The target was an S-protein homolog from the tree Handroanthus impetiginosus. Its binding site was a stretch of β-strands rich in aromatic and aliphatic side chains, bordered by polar and charged loops. The binder was a 77-residue miniprotein. Every structure and every effect on binding described here was computed, and nothing was measured.

Target sequence: MAHILKKSVLFFLLYQFFFLQPMAKKCFLTDRFEVHVLNALPPNSPPLFAHCASGDDDLGNRTLSYPNQEFHWSFCESILHNTFFFCTLSWGPKHTYLIAYKSGWNSKCPSFVCTFAAKTDGIYFSGEIPVALKKVINW

Starting binder: MEYKLKFTPEDIANFKFFNFFEHEKDGDKEIIIFVAKNEDGEEVAFEFKIDPDDEDSEFASDLEIDIIPFEEIIKKK

Predicted structure:
Amino acid sequence: MAHILKKSVLFFLLYQFFFLQPMAKKCFLTDRFEVHVLNALPPNSPPLFAHCASGDDDLGNRTLSYPNQEFHWSFCESILHNTFFFCTLSWGPKHTYLIAYKSGWNSKCPSFVCTFAAKTDGIYFSGEIPVALKKVINW
Amino acid sequence: MEYKLKFTPEDIANFKFFNFFEHEKDGDKEIIIFVAKNEDGEEVAFEFKIDPDDEDSEFASDLEIDIIPFEEIIKKK
Repeated sequence: MAHILKKSVLFFLLYQFFFLQPMAKKCFLTDRFEVHVLNALPPNSPPLFAHCASGDDDLGNRTLSYPNQEFHWSFCESILHNTFFFCTLSWGPKHTYLIAYKSGWNSKCPSFVCTFAAKTDGIYFSGEIPVALKKVINW
Repeated sequence: MEYKLKFTPEDIANFKFFNFFEHEKDGDKEIIIFVAKNEDGEEVAFEFKIDPDDEDSEFASDLEIDIIPFEEIIKKK
């Protein structure tokens, strides 16, 4: 009994130590943000294509083929407050572009997580955890 | 002859990005410039004009997209 519990506690502590440390990456003098692009389309929809970039990074083309599949990235806010990401989204014949993050979006993403979800009628956004999606862009 | 072309989101979806980026202020408005290659391999720039008083500009609704030769982007500083 005590040895089984000790192993479970040790596994939990090792799990925290080895698996959670990369998730808690720190920024120097600024906040860390995460942006998520989510396929919230019905089953058997065409793939959602996303291409996101900033001045420093081109994140490449991403294909989200299935409902609830997502693409995300994280970054440190620039000390100069000049961070900007945009994305293009494509779904069959429907296309749009969006600003995915801009410096000052701690007001829009108080959780430091910004979520965009593609639905059949447009793009939805939440800056909260748990997410509370509201439509912000029509296709 | 210089052209201001309205790009559709479909046009921009096929661009390749060079990640050249310039962030300018024009009064209270912001201008953010990306440089990319179009489908023909030509270097083009497109700019986002963001008005802090226009709620629709916060995500994408009224972005102005222009074709500007890359050489003119370098001159802008």

In the starting model, the binder's I32, F34, F48 and I50 gathered around the target's F84 and F86. Its first helix lay along target T88 and H95 to Y97, while its loop residue F59 sat among the target's W105, K108, F116, F125, V136 and I137. Each variant was compared with the parent, meaning the best design up to that point, and all substitutions were in the binder.

F17→P + F21→L + I32→Q gave a predicted loss. The variant could not be placed reliably on the target, so only the old contacts offered clues. In the first strand, F17 had made a backbone hydrogen bond to target D58, and F21 had no stable contact. Proline lacks a backbone NH and suits strands poorly, while glutamine put a polar group where I32, in the second strand, had met target F84. Either could have hurt.

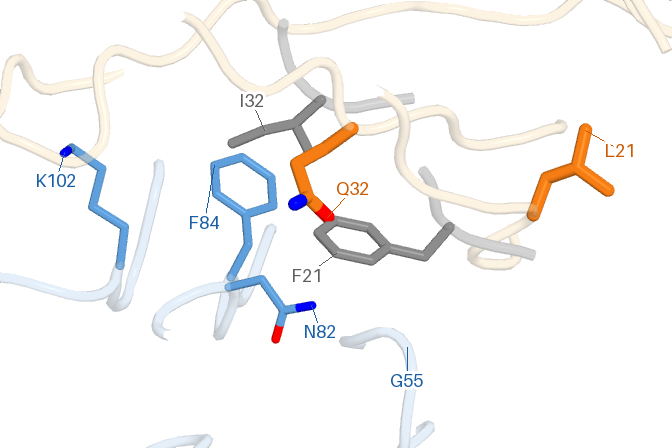
I32→Q and F21→L near target G55, N82, F84 and K102, with old side chains in gray, new ones in orange and target residues in blue. Throughout, dashed lines are the polar contacts of just the one model drawn; a bond that most other predictions lack is treated as absent in the text.

I12→E + F17→Q produced a large predicted loss, again without a trustworthy binding mode. I12, in the first helix, had rested against the target's T88 and Y97, where a partly buried carboxylate would probably be costly. Glutamine could in principle have kept the backbone bond at position 17, but the two effects could not be separated.

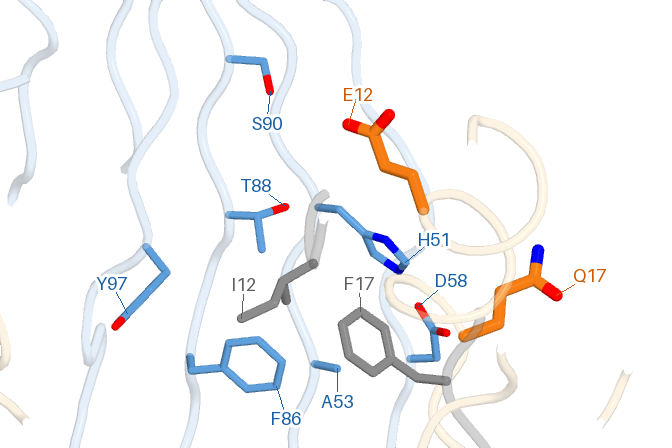
I12→E and F17→Q overlaid on the earlier design's pose, near target H51, D58, F86, T88 and Y97.

With N19→G + F34→W + F46→I came a predicted gain, and this variant became the parent. In the second strand, W34 retained the phenylalanine's contacts with target A53, S54, F84 and F86 and also reached G55. Binder L63 and I65 joined in around target F86, although I12 left target Y97. Position 19 only grazed target G55 before and after, and position 46 had no lasting contact. Fuller coverage of the aromatic patch by the larger indole ring was a plausible explanation, though the tryptophan was never tested alone.

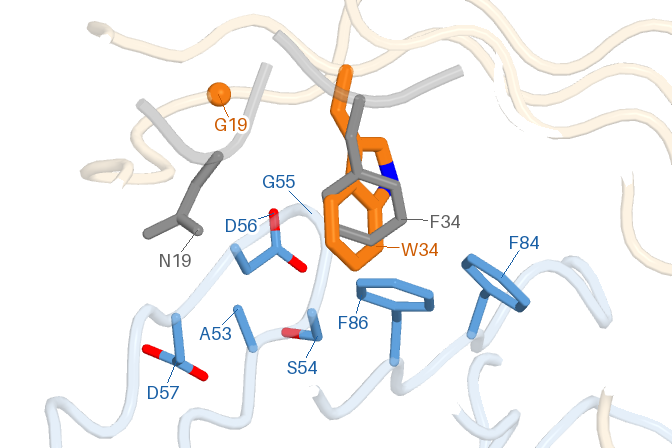
F34→W and N19→G beside target A53, S54, G55, F84 and F86.

K16→Y + D56→E + S57→F resulted in a predicted loss. In a binder loop, F57 found new contacts with target W105, K108 and V136, while E56 lost the aspartate's faint touch on target K108. In the first strand, Y16 still lay against the target's D58 but could not reproduce the lysine's salt bridge. Losing that charge pair may have outweighed the added hydrophobic contact.

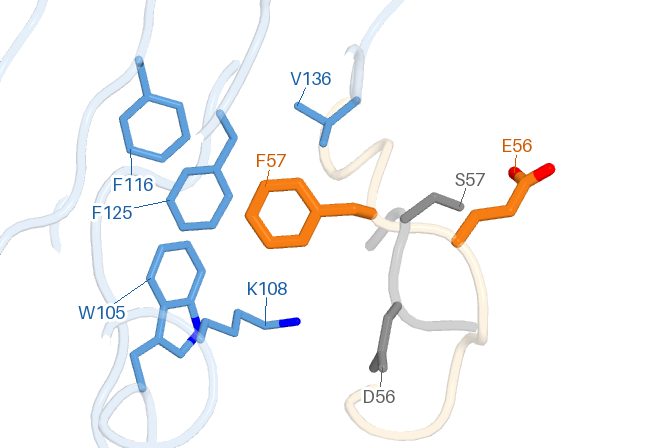
S57→F and D56→E near target W105, K108, F116, F125 and V136.

E10→Q + F17→V brought a predicted gain and was carried forward. Q10, in the first helix, stayed against target H95 and added a hydrogen bond to it. Valine, a good strand former, preserved position 17's contact with target A53 and its backbone bond to target D58, but no longer touched target H51. That histidine now formed a hydrogen bond with the backbone of binder I12, and binder H23 bonded to the backbone of target N82. A few contacts elsewhere disappeared, but the smaller side chain may have let the helix settle closer.

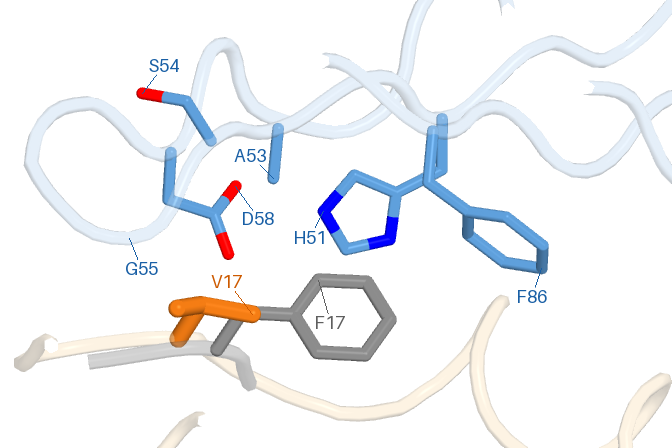
F17→V among target H51, A53, G55, D58 and F86.

For V17→F + L63→M, the prediction was a large loss. The restored phenylalanine touched target H51 again, and the I12 and H23 hydrogen bonds just gained both vanished, consistent with the ring getting in the way. In a binder loop, M63 kept the leucine's contacts with target F86 and I99 but dropped Y97, so it may have shared the blame. New backbone bonds from binder F7 and T8 to target Y97 did not compensate.

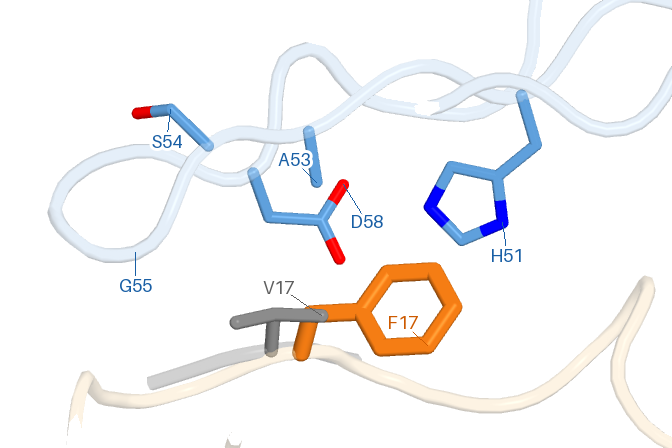
V17→F next to target H51, A53, G55 and D58.

F20→D + A60→G yielded a predicted gain and became the new parent, for reasons the contacts did not make clear. D20, in the first strand, lay against target G55 as the phenylalanine had, and even brought a like charge near target D56. Loop position 60 touched the target only lightly before and after. Binder S61 gained a contact with target I137 as L63 lost one with target Y97, so glycine may have allowed a useful adjustment of that loop.

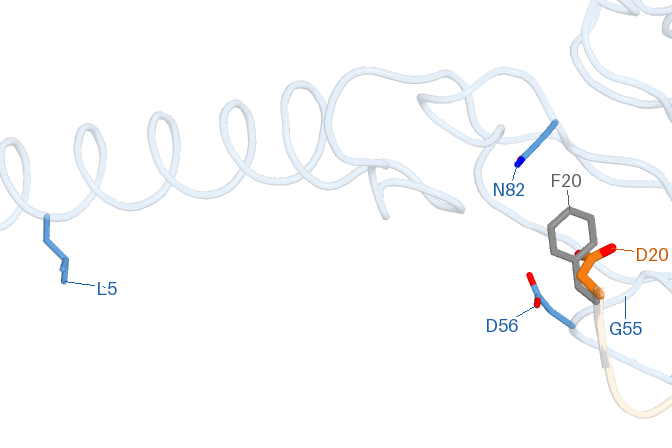
F20→D near target G55, D56 and N82.

A predicted loss followed A13→Q + H23→Q. In the helix, Q13 kept the alanine's backbone bonds to target H51 and N61 and added hydrogen bonds to target N61, S90 and the T88 backbone. In the first strand, however, Q23 only brushed the target loop where histidine had lain against N82 and bonded to its backbone. Binder K25 also lost its bond to the backbone of target H81. Loosening this edge seemed to cost more than the new polar contacts returned.

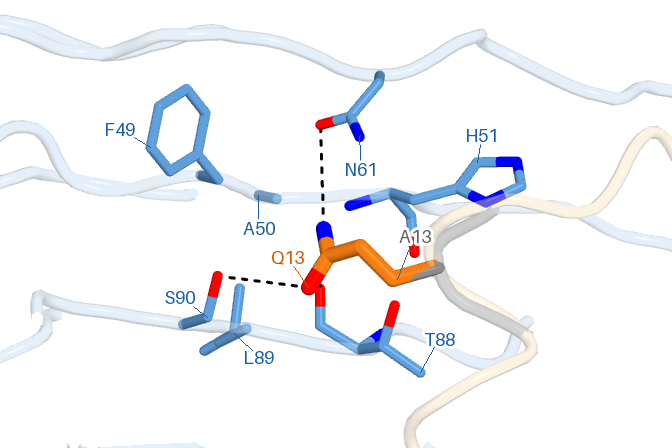
A13→Q with target H51, N61, T88 and S90.

I12→T + V35→L led to a large predicted loss. Position 35, in the second strand, had no stable target contact with either residue. I12 had been touching target F86 and T88, and threonine gained a hydrogen bond to T88 but no longer reached F86. Nearby, binder Q10 came away from target H95 and A13 lost its backbone bond to target H51. This suggested that the isoleucine helped seat the whole helix.

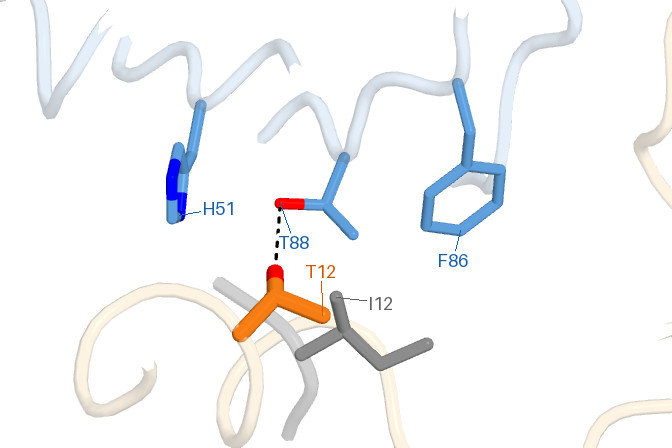
I12→T beside target H51, F86 and T88.

P9→R + I32→V also gave a large predicted loss. R9 touched target T96 in addition to the proline's partner Y97, and V32 still met target F84. Yet the unchanged binder I12 lost both target F86 and its backbone bond to target H51. Replacing proline may have altered the start of the helix, or the shorter valine may have filled the hydrophobic patch less well.

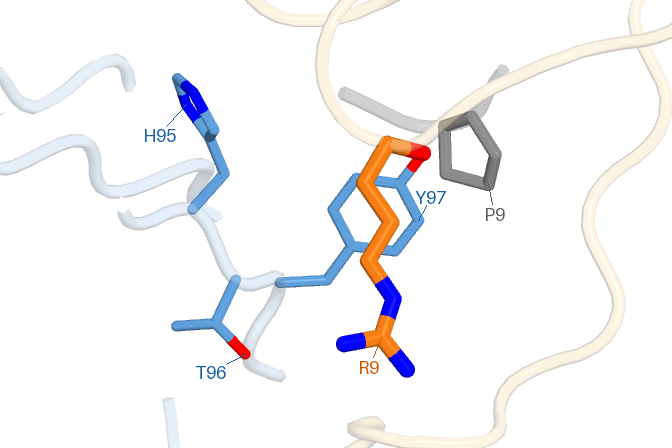
P9→R alongside target H95, T96 and Y97.

The combination F18→I + D62→G + F70→Y came out as a predicted loss. Strand position 18 and loop position 62 had only skimmed target G55 and Y97, respectively, and position 70, in the second helix, made no stable contact. The damage appeared indirect, perhaps through changes in the binder's own shape: its I12 and K25 lost their hydrogen bonds to target H51 and H81, and its L63 left target I99.

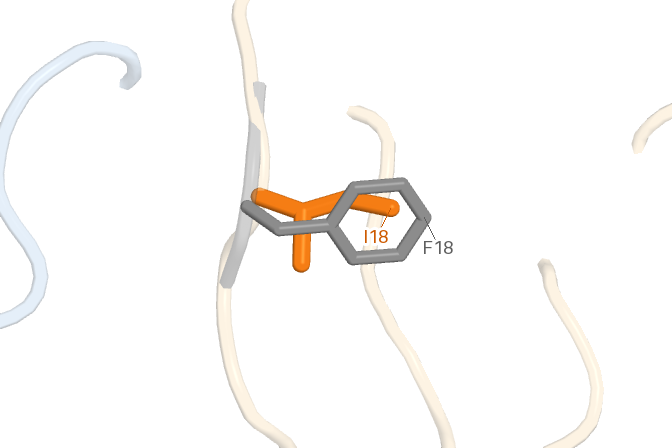
F18→I, with no target residue close enough to be drawn.

I12→T + D40→K showed a large predicted loss. Loop position 40 had no lasting target contact with either charge. T12 kept the backbone bond to target H51 and the contact with T88, but F86 was again out of reach, and binder Q10 again let go of target H95. The repeat with a different partner substitution pointed toward the threonine.

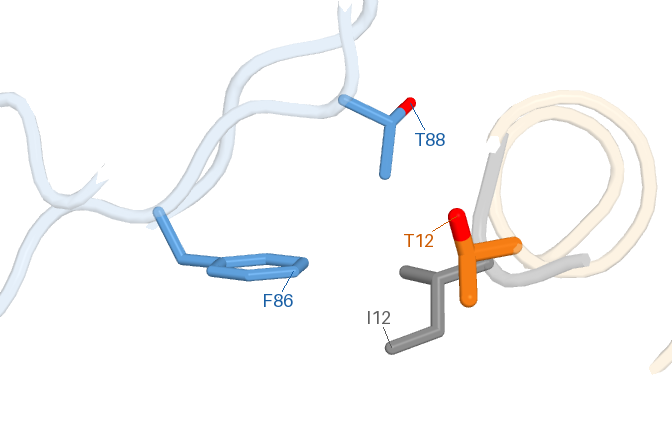
I12→T near target F86 and T88.

Pairing K4→M + I12→T likewise meant a large predicted loss. Position 4, near the binder's N-terminus, remained without a stable contact. T12 touched target H51 and T88 but lost both F86 and the backbone bond, and binder Q10 lost target H95. Binder F7 moved against target F86 without rescuing the design. Threonine shares isoleucine's β-branching, so the missing ingredient was probably hydrophobic bulk.

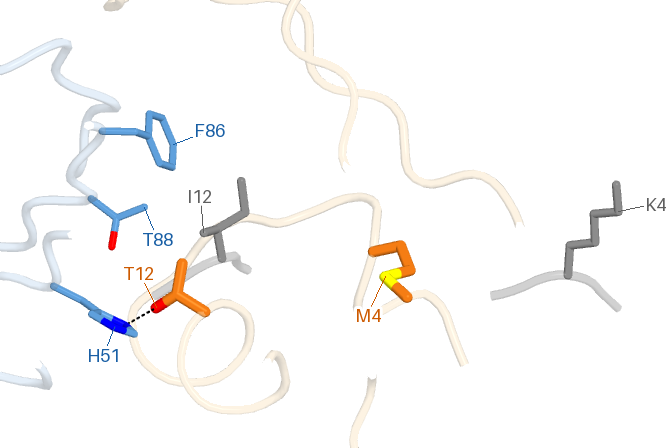
I12→T and K4→M, shown with target H51, F86 and T88.

F7→I + F21→L + S57→W registered a predicted loss. None of these positions had held a stable contact in the parent. Afterward, I7 and its neighbor T8 made backbone bonds to target Y97, W57 grazed target I99, and L21 still had no partner. Binder I12 lost its bond to target H51, as it had when positions 7 and 8 bonded to Y97 earlier. The helix may have been unable to satisfy both arrangements.

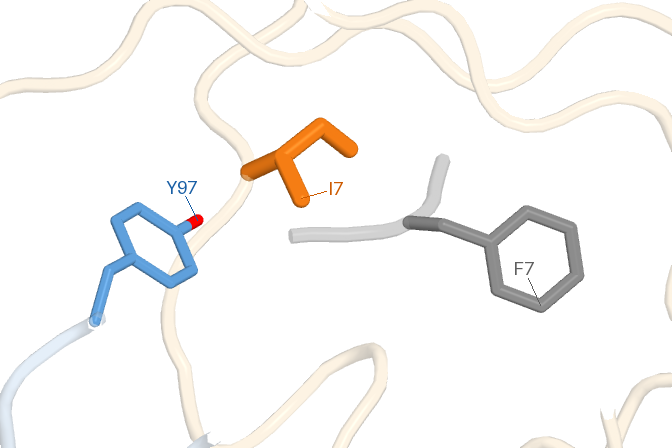
F7→I near target Y97, with the old binder overlaid on the new pose.

P9→G + A13→L + D20→R amounted to a predicted loss. R20 replaced the like-charge pairing with a salt bridge to target D56, and L13 reached target H51 and F86 while losing the backbone bond to N61. However, G9 gave up the proline's contact with target Y97, binder Q10 left target H95, and I12 lost its bond to target H51. A flexible glycine and a bulkier leucine may have unsettled the helix enough to mask any benefit from the arginine.

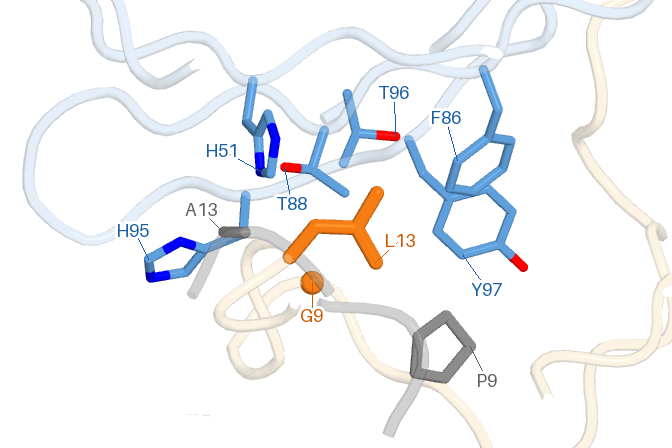
A13→L and P9→G near target H51, F86, T88, H95 and Y97.

The outcome of K4→M + H23→Q was a large predicted loss. M4 had no stable contact, while Q23 again gave up the histidine's hold on target N82 and binder K25 again lost the backbone of target H81. This strengthened the case for histidine, whose compact ring can both lie against a surface and donate a hydrogen bond, although an indirect effect of the methionine could not be excluded.

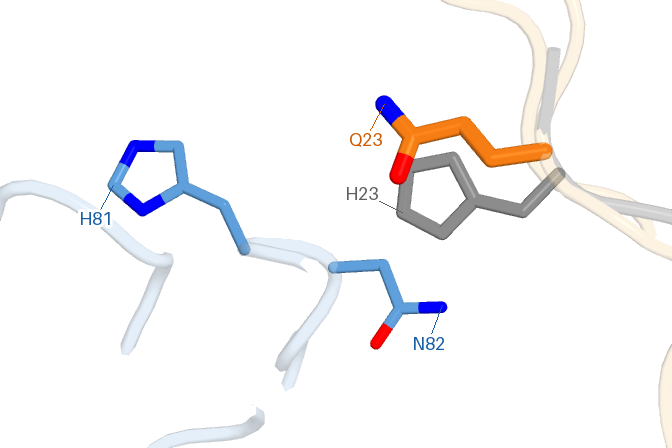
H23→Q beside target H81 and N82.

I12→N + A13→L + V17→N caused a large predicted loss, and the binder shifted on the target. All three positions lost their stable contacts, including those of I12 with target F86, A13 with target H51 and N61, and V17 with target A53 and D58. Putting polar asparagines at two hydrophobic positions, with a larger residue at 13, probably removed the close fit of both helix and strand.

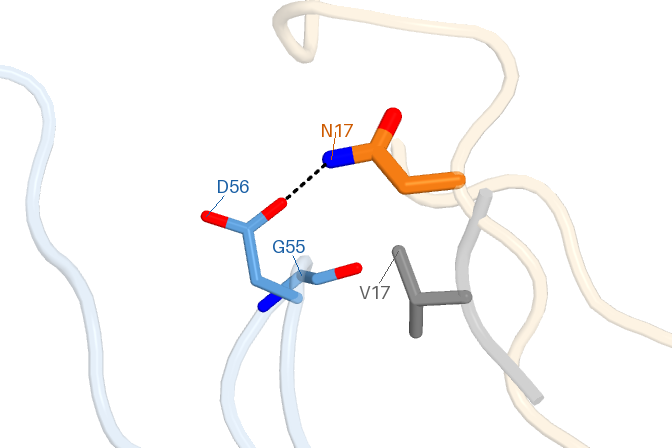
V17→N near target G55 and D56, with the old binder overlaid on the new pose.

Q10→Y + H23→S ended in a predicted loss. Y10 spread across target H95, T96 and Y97 but gave up the glutamine's hydrogen bond. S23, apparently too short, made no stable contact, and binder K25 lost target H81 as it had with glutamine at 23. Binder S61 also left target I137. Lost hydrogen bonds at either substituted position could have accounted for the result.

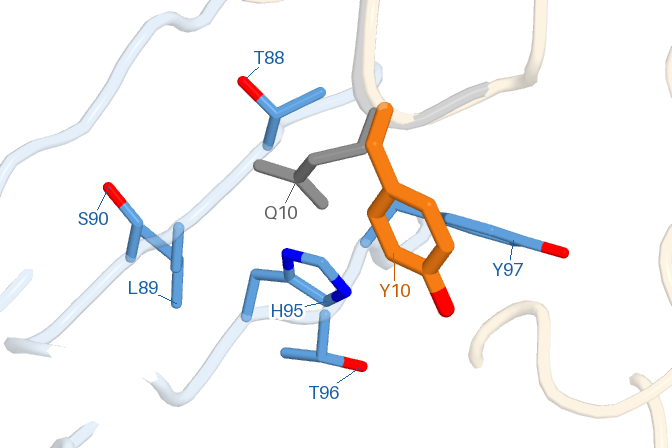
Q10→Y against target H95, T96 and Y97.

The best design overall therefore carried E10→Q + F17→V + N19→G + F20→D + F34→W + F46→I + A60→G. It showed a large predicted gain over the start, with a confidently modelled interface.

Final binder: MEYKLKFTPQDIANFKVFGDFEHEKDGDKEIIIWVAKNEDGEEVAIEFKIDPDDEDSEFGSDLEIDIIPFEEIIKKK

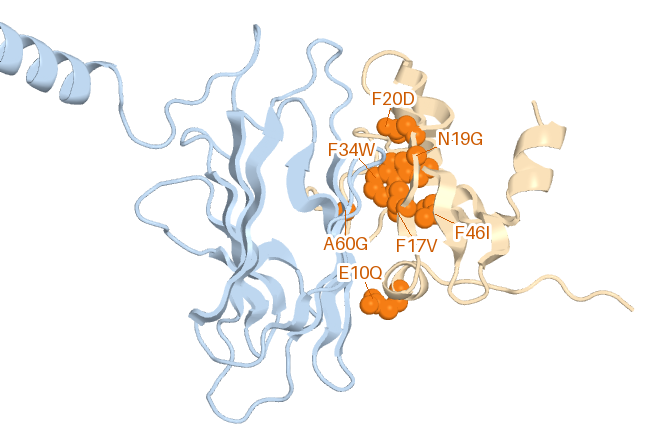
The final complex, with the target in pale blue, the binder in pale orange and side chains that differ from the start as orange spheres.

Taken together, the predictions favored a hydrophobic center over the target's F84 and F86, supplied by binder I12, I32, W34, F48, I50 and I65. Binder F59 occupied a second patch around target W105, F116 and F125, and binder E30 and E58 paired with target K102 and K108, though these three binder residues were never varied. Around the center, the preferred designs had proline at binder position 9, glutamine at 10 for target H95, and a small alanine at 13 and valine at 17, which seemed to leave room for backbone bonds to target H51, N61 and D58. They also kept lysine at 16 beside target D58, and histidine at 23 with K25 along the target's H81–N82 loop.

Since substitutions always came in groups, the best-supported warnings were the repeated ones: the predictions disfavored a polar residue at binder position 12 and any tested replacement of H23. Larger residues at 13, 17 and 57 also appeared in losing variants, and extra contacts generally did not pay when the first helix or first strand lost its existing hold.